# A nanobody against an ASCH domain-containing protein

The starting design is a 119-residue nanobody that sits across helices, strands and loops of its target, an ASCH domain-containing protein from Bacteroidota. Nothing here has been measured: all structures and effects on binding are computed.

Target: MTQITEYWTQFVNTVKDDSLSNLELSGSFHFGGIEDATSIAALVVDGVKTATGSLLWVFEAENNSVPSVGEYNIITDSENKPVCVIQTISLSVVPFDEVDAQFAFDCGEGDRTLESWREMYWEYIESECQRIEKTPDMKTPLVCEYFKVVYKKPLDKK

Starting binder: EVQLVESGGGVVQPGGSLRLSCAASGQSFSQYGMSWVRQAPGKGPEWVSSINSNGSFKMYADSVKGRFTISRDNSKNTLYLQMNSLRPEDTALYYCAKDSRVGRNSGKSSQGTLVTVSS

Here is the predicted structure of the unmutated complex.
């Protein structure tokens, strides 16, 4: 049993609502690059980061579905260790230039301003578009996702 | 289109060494981090190692620390995994994946290169 599977089991064992007894884990991932994964995971645990954006065209280029509302995922740190469980609570597709200051603030990274968010996300969009051979503009569609932390106790020692 | 192509796998005896390569096509290799992931027959994927975009930060799974070394050469758009002191439990399909600086990191796979450690 992996640490991810052990952590999921640990979370599920704390759930007392019978209507939630058939919970399924969608996956595990880290936010940001590997050198930042531990610090960004801490922002999620602390409730500072409650949102993230992704380039819609990457999902299309890779034949992947966008996230589903209600799905559970485990956030990992730079050592690929489980940090918390999140649940996706909303998802929308928004043109880059229509993302507002509230979403940028809720992404929780950097100084949390719209200006800083646009600089970071434009670099991300350009890099991904070079990779997938697309040309971006100010209307480039982003998958804007909100989530909540549903579990954040550390993995039990054995 | 941008592709990741692994090479360098093969059959080696326990205690042997192999060096895996992952060649990336396209123009943005130096802007993103990379990971090695392996999948043994009948098992789920297992993270092995990650390196950031300029190579200044590296991390390893406990099972490979001290034996494997991740590196990259951004002038050649190539990621490497030096594997020393190989064990039978290192037998797996090895593949590379990109890590995005922003948003979710999906770990989308490529074809991989097979490493078999047996006598």
């Amino acid at each position: 049993m992996t640490q991810i599977t052990e952590y999921w089991t640990q979370f599920v064992n704390t759930v007392k609502d019978d209507s939630l007894s058939n919970l399924e884990l969608s996956g595990s991932f880290h936010f940001g690059g590997i050198e930042d994964a531990t610090s960004i995971a801490a922002l999620v645990v602390d409730g500072v980061k409650t949102a993230t954006g992704s380039l819609l065209w990457v999902f299309e280029a890779e034949n992947n579905s966008v996230p589903s509302v209600g799905e559970y995922n485990i956030i990992t740190d730079s050592e690929n260790k489980p940090v918390c469980v999140i649940q996706t609570i909303s998802l929308s597709v928004v043109p880059f230039d229509e993302v507002d200051a509230q979403f940028a603030f809720d992404c929780g990274e950097g100084d949390r301003t719209l200006e800083s968010w646009r600089e970071m996300y434009w670099e991300y969009i350009e890099s991904e578009c070079q990779r997938i051979e697309k040309t971006p503009d100010m209307k480039t569609p982003l998958v804007c996702e909100y989530f909540k932390v549903v579990y954040k106790k550390p993995l039990d020692k054995k | 289109e941008v592709q990741l192509v692994e090479s360098g796998g093969g059959v080696v005896q326990p205690g042997g060494s192999l060096r895996l390569s992952c060649a990336a096509s396209g123009q943005s290799f130096s802007q993103y981090g990379m990971s090695w992931v392996r999948q043994a027959p009948g098992k789920g994927p297992e993270w092995v190692s990650s390196i950031n975009s300029n190579g200044s930060f590296k991390m390893y799974a406990d099972s490979v620390k001290g034996r494997f070394t991740i590196s990259r050469d951004n002038s050649k758009n190539t990621l490497y995994l030096q594997m020393n002191s190989l064990r039978p439990e290192d037998t797996a399909l090895y593949y590379c994946a990109k890590d995005s600086r922003v948003g979710r990191n999906s770990g989308k796979s490529s074809q991989g290169t097979l490493v078999t450690v047996s006598s």

Numbering runs sequentially along each chain, not by an antibody scheme. The binder's first loop, CDR1, lies beside the target helix bearing S127 and R131. CDR2 and nearby framework meet target I34, E35 and the S78–K81 loop, while CDR3 reaches target F29, H30 and M120.

Each trial is compared with the parent, the best design so far.

## Trial 1: R104N

Q: Does R104N strengthen the binder's hold on the target?

A: No, predicted binding gets far weaker. In CDR3, R104 rests against target F29 and P67 and forms salt bridges with E71 and E145. Short, neutral asparagine probably cannot replace these interactions, and the variant cannot be placed reliably.

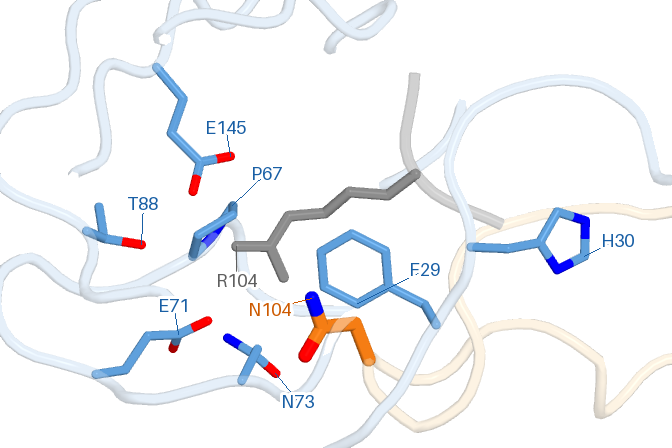
R104N overlaid on the parent's pose, with the old side chain gray, the new one orange and target residues, including F29, P67, E71 and E145, blue. Each close-up shows one of several predicted models, with close polar atoms joined by dashes; a bond that most other predictions lack is treated as absent in the text.

## Trial 2: G103H

Q: Would one expect G103H to bind less well than the parent?

A: Yes, far weaker binding is expected. Binder G103 grazes target H30–G32 and T52–S54, where a ring may not fit. Histidine finds no lasting contact, and binder Q31 and D62 lose their links to target S127 and K81.

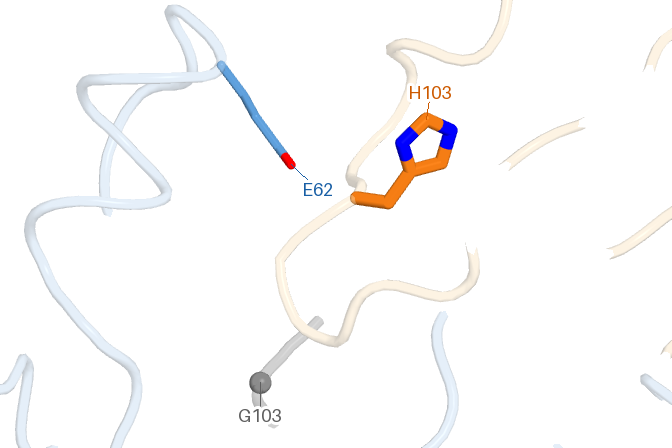
G103H with target E62, the parent overlaid on the new pose.

## Trial 3: N52H + D99T

Q: With N52H + D99T, is binding tighter, looser or the same?

A: Far looser, by prediction. Binder N52 leans on target E35, and binder D99 brushes target H30 and I34. The variant has no dependable pose, so added bulk at 52 and lost charge at 99 both remain possible causes.

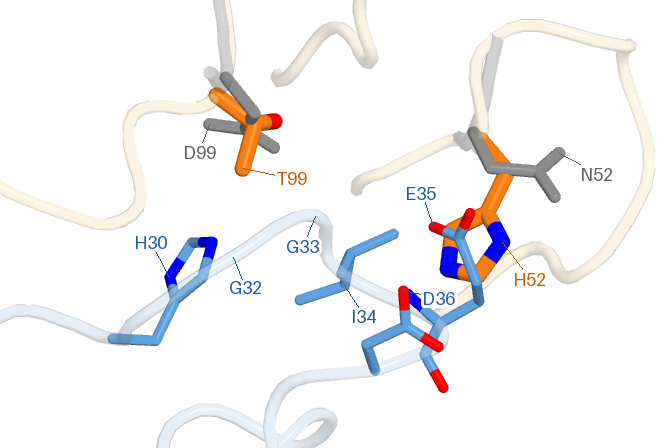
N52H + D99T overlaid on the parent's pose, with target H30, I34 and E35.

## Trial 4: Q27Y

Q: What is the likely effect of Q27Y?

A: A large predicted loss in binding. In CDR1, Q27 only skims target Q130, yet the tyrosine variant finds no convincing placement. So slight a contact does not explain the loss.

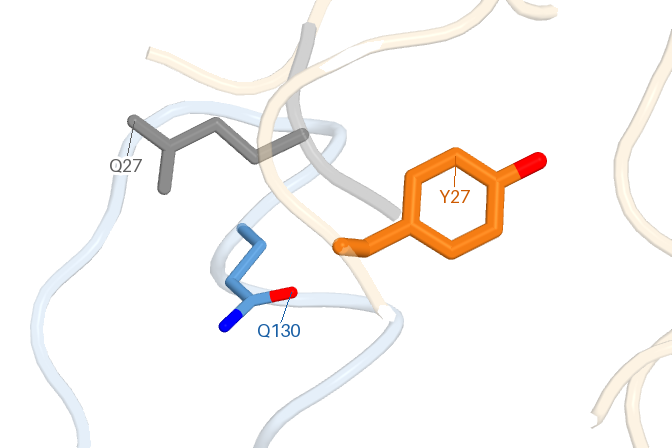
Q27Y with target Q130.

## Trial 5: S28T + R104Q

Q: Would S28T + R104Q make binding worse or better?

A: Far worse, as modelled. Binder S28 lightly touches target S127, Q130 and R131, while binder R104 pairs with target E71 and E145. The variant's pose is uncertain. Removing the positive charge is a plausible cause, as with R104N, but S28T may contribute.

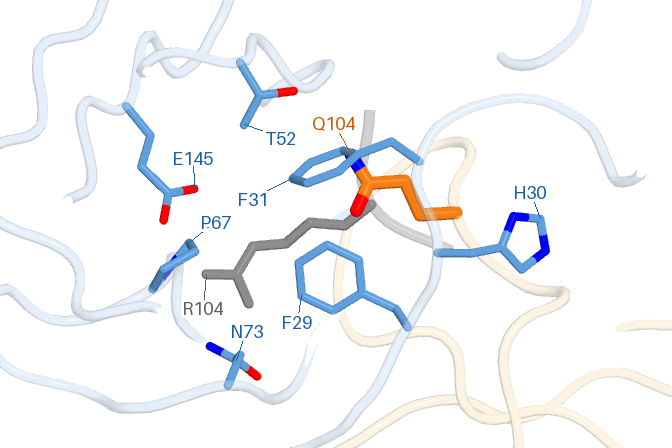
R104Q with target F29, P67 and E145.

## Trial 6: S28G

Q: If only variants that improve binding are kept, does S28G qualify?

A: It qualifies; predicted binding goes up. Of serine's faint contacts, glycine keeps only target Q130, while binder D99 gains a hydrogen bond to the backbone of target I34. Glycine's flexibility may let the loops settle better. S28G joins the parent.

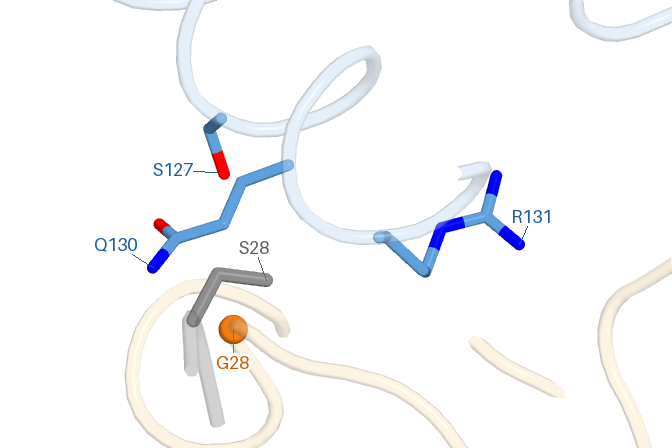
S28G with target S127, Q130 and R131.

## Trial 7: G103H

Q: Does G103H strengthen the hold of a parent carrying S28G?

A: No, computed binding gets far weaker. Here binder G103 makes a backbone-to-backbone hydrogen bond with target G32, whereas histidine merely grazes target F29. The binder shifts, separating its V2, D99 and R101 from target R131, I34 and E123, respectively. Crowding again seems likely.

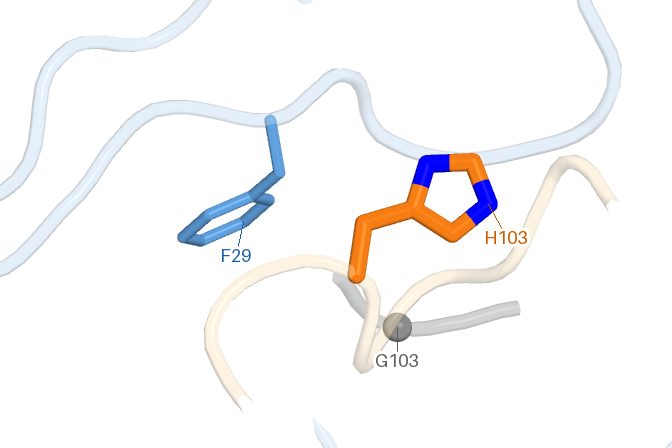
G103H with target F29, the parent overlaid on the new pose.

## Trial 8: G103D + R104K

Q: Should we anticipate weaker binding from G103D + R104K?

A: Yes, far weaker binding is predicted. The pose moves: binder D103 meets target G27 instead of bonding to G32, and binder K104 only brushes target E62 and N64. Lysine keeps arginine's charge but neither salt bridge, although the two mutations' effects cannot be separated.

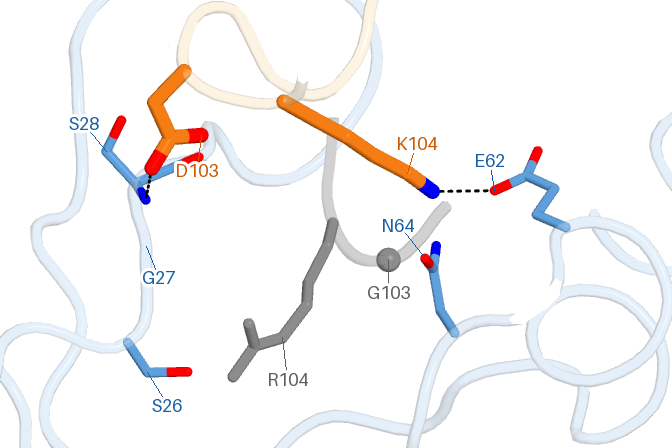
G103D + R104K with target G27, E62 and N64, the parent overlaid on the new pose.

## Trial 9: G28D

Q: What is the verdict on G28D: tighter, looser or the same?

A: Much looser in the prediction. Both residues just skim target Q130, so contacts offer no explanation. Since glycine also outranks serine, this part of CDR1 may sit best without a side chain.

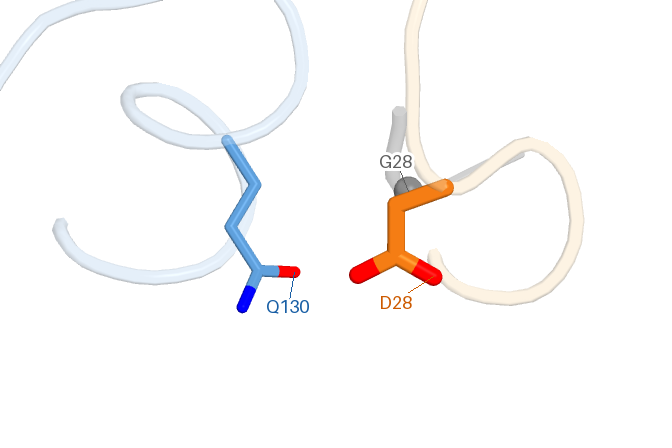
G28D with target Q130.

## Trial 10: K58I + R101K

Q: What is K58I + R101K likely to do?

A: A gain in binding is predicted. Binder position 58 has no persistent target contact before or after. Position 101 trades a salt bridge with target E123 for a backbone-to-backbone hydrogen bond with target G33. Binder D99 also settles against that glycine, while binder D62 loses its bridge to target K81. Closer backbone pairing may help, but neither mutation can be credited alone. Both are carried forward.

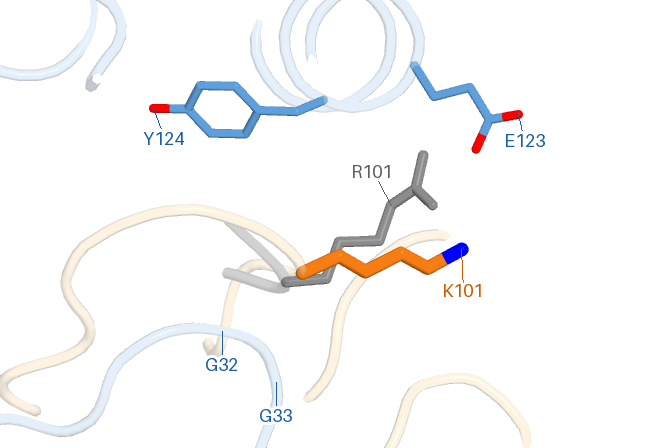
R101K with target G32, G33, E123 and Y124.

## Trial 11: G103K

Q: Would G103K make this a worse binder or a better one?

A: Much worse, by prediction. Lysine loses the backbone bond to target G32 and scarcely reaches F29. Binder K101 picks up target G32, but binder D99 and S100 lose their hydrogen bonds to target I34 and G33. As with histidine and aspartate, a side chain here seems to disrupt the fit.

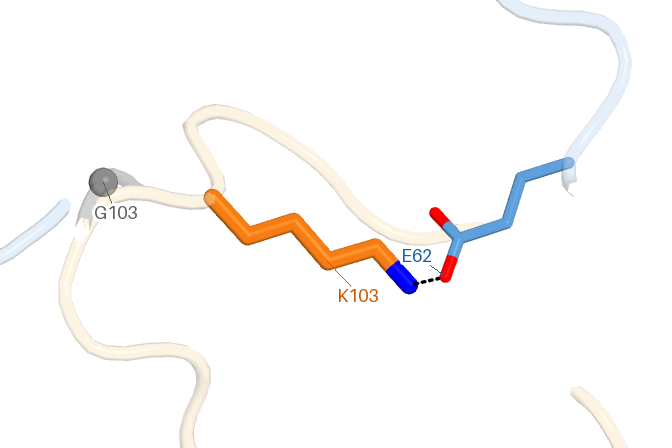
G103K with target E62, the parent overlaid on the new pose.

## Trial 12: S100G

Q: On a budget reserved for improved binders, does S100G qualify?

A: It does not; predicted binding goes down. Binder S100 hydrogen-bonds to target E128 and, backbone to backbone, to G33. Glycine only grazes target G32 and G33, and binder N105 loses its backbone bond to target H30. Extra flexibility may loosen CDR3.

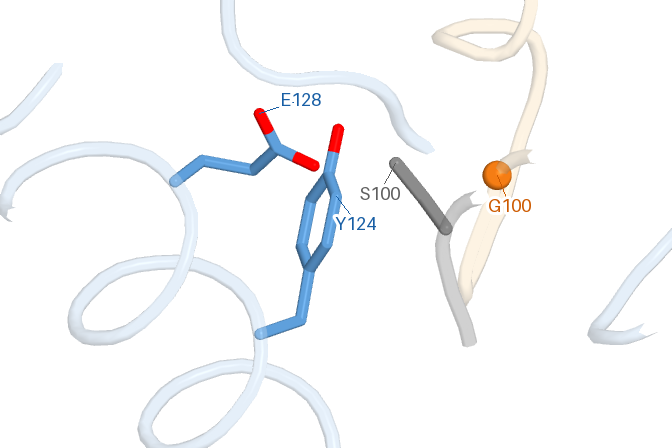
S100G with target Y124 and E128.

## Trial 13: K98W

Q: Does K98W strengthen the binder's grip?

A: Yes, it strengthens predicted binding. At the base of CDR3, K98 forms a salt bridge with target E128 but lies near the likewise positive R131. Tryptophan gives up the bridge and rests against R131 without that repulsion, probably a favorable exchange because aromatic rings suit arginine. Binder Y32 gains hydrogen bonds to the backbone of target S127 and E128, though binder S100 loses its bond to E128. K98W joins the parent.

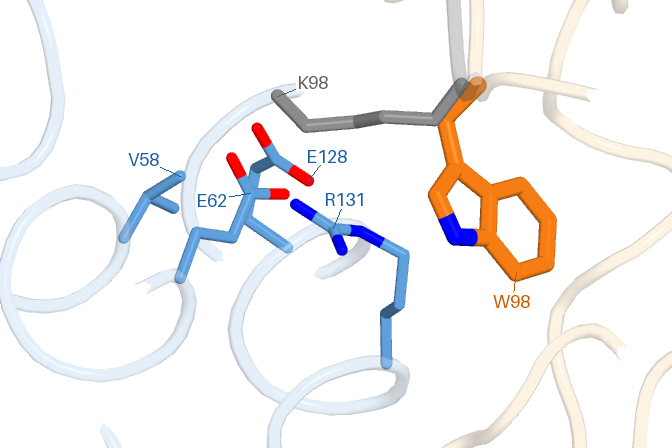
K98W with target V58, E62, E128 and R131.

## Trial 14: K101S

Q: Would one expect K101S to bind less well than the parent?

A: Yes, weaker binding is expected. The backbone bond to target G33 gives way to faint contact with G32 and G33, and binder K108 loses a hydrogen bond to target E62. A new bond from binder Q27 to target Q130 apparently does not compensate. Since neither serine nor the earlier arginine makes the G33 bond, lysine may help by shaping the loop.

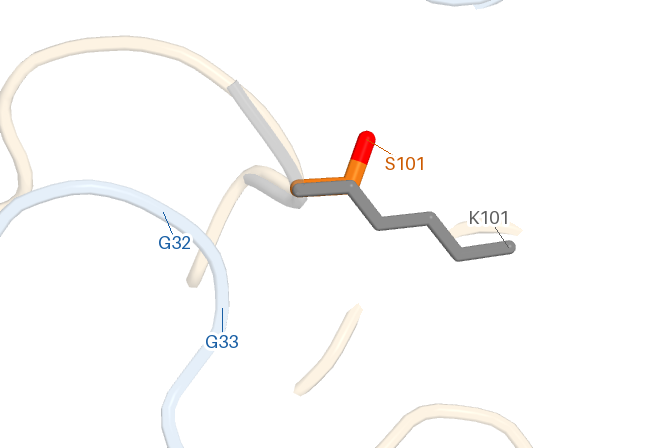
K101S with target G32 and G33.

## Trial 15: Y32L

Q: Is binding with Y32L tighter, looser or the same?

A: Looser, as computed. Binder Y32 lies against target S127, E128 and R131 and hydrogen-bonds to the first two. Leucine keeps only the R131 contact, suggesting that this helix rewards tyrosine's reach and hydroxyl group.

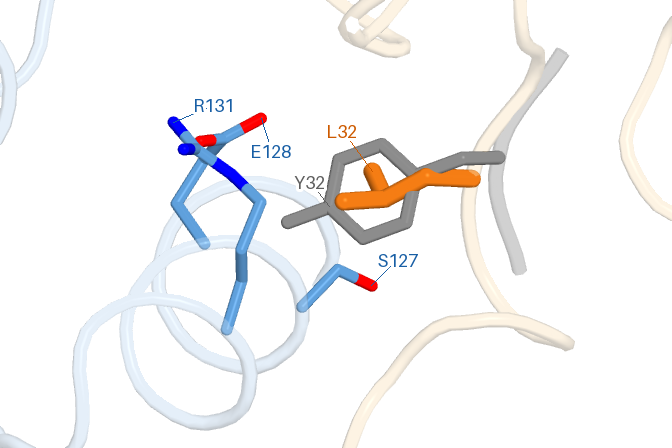
Y32L with target S127, E128 and R131.

## S28G + K58I + K98W + R101K

The best design overall carries these four mutations. It is predicted to bind far better than the start, with a confidently modelled interface.

Final binder: EVQLVESGGGVVQPGGSLRLSCAASGQGFSQYGMSWVRQAPGKGPEWVSSINSNGSFIMYADSVKGRFTISRDNSKNTLYLQMNSLRPEDTALYYCAWDSKVGRNSGKSSQGTLVTVSS

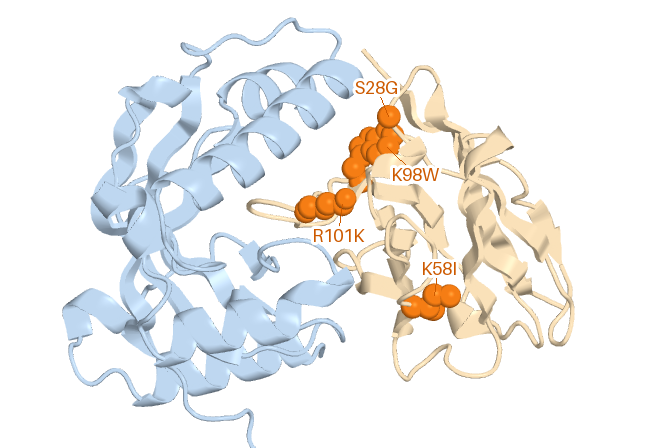
The whole final complex, with the target pale blue, the binder pale orange and side chains that differ from the start as orange spheres.

## What this target wants

The predictions favor a CDR3 whose backbone pairs closely with the target's H30–G33 loop. On the binder, that means serine at 100, lysine at 101 and especially glycine at 103. They also favor arginine at 104, long and positive enough to bridge target E71 and E145.

Against the target's S127–R131 helix, they favor aromatic binder residues, a hydrogen-bonding tyrosine at 32 and tryptophan at 98, with glycine nearby at 28. Binder W47, F57, M59 and V102 supply further packing, though no trial tests them.

The predictions argue against a side chain at binder position 103, a shorter neutral residue at 104, tyrosine at 27, aspartate at 28 and the pair N52H + D99T. Not every salt bridge needs preserving: those at 98 and 101 disappear in variants that gain hydrogen bonds to the target's backbone and are predicted to bind better.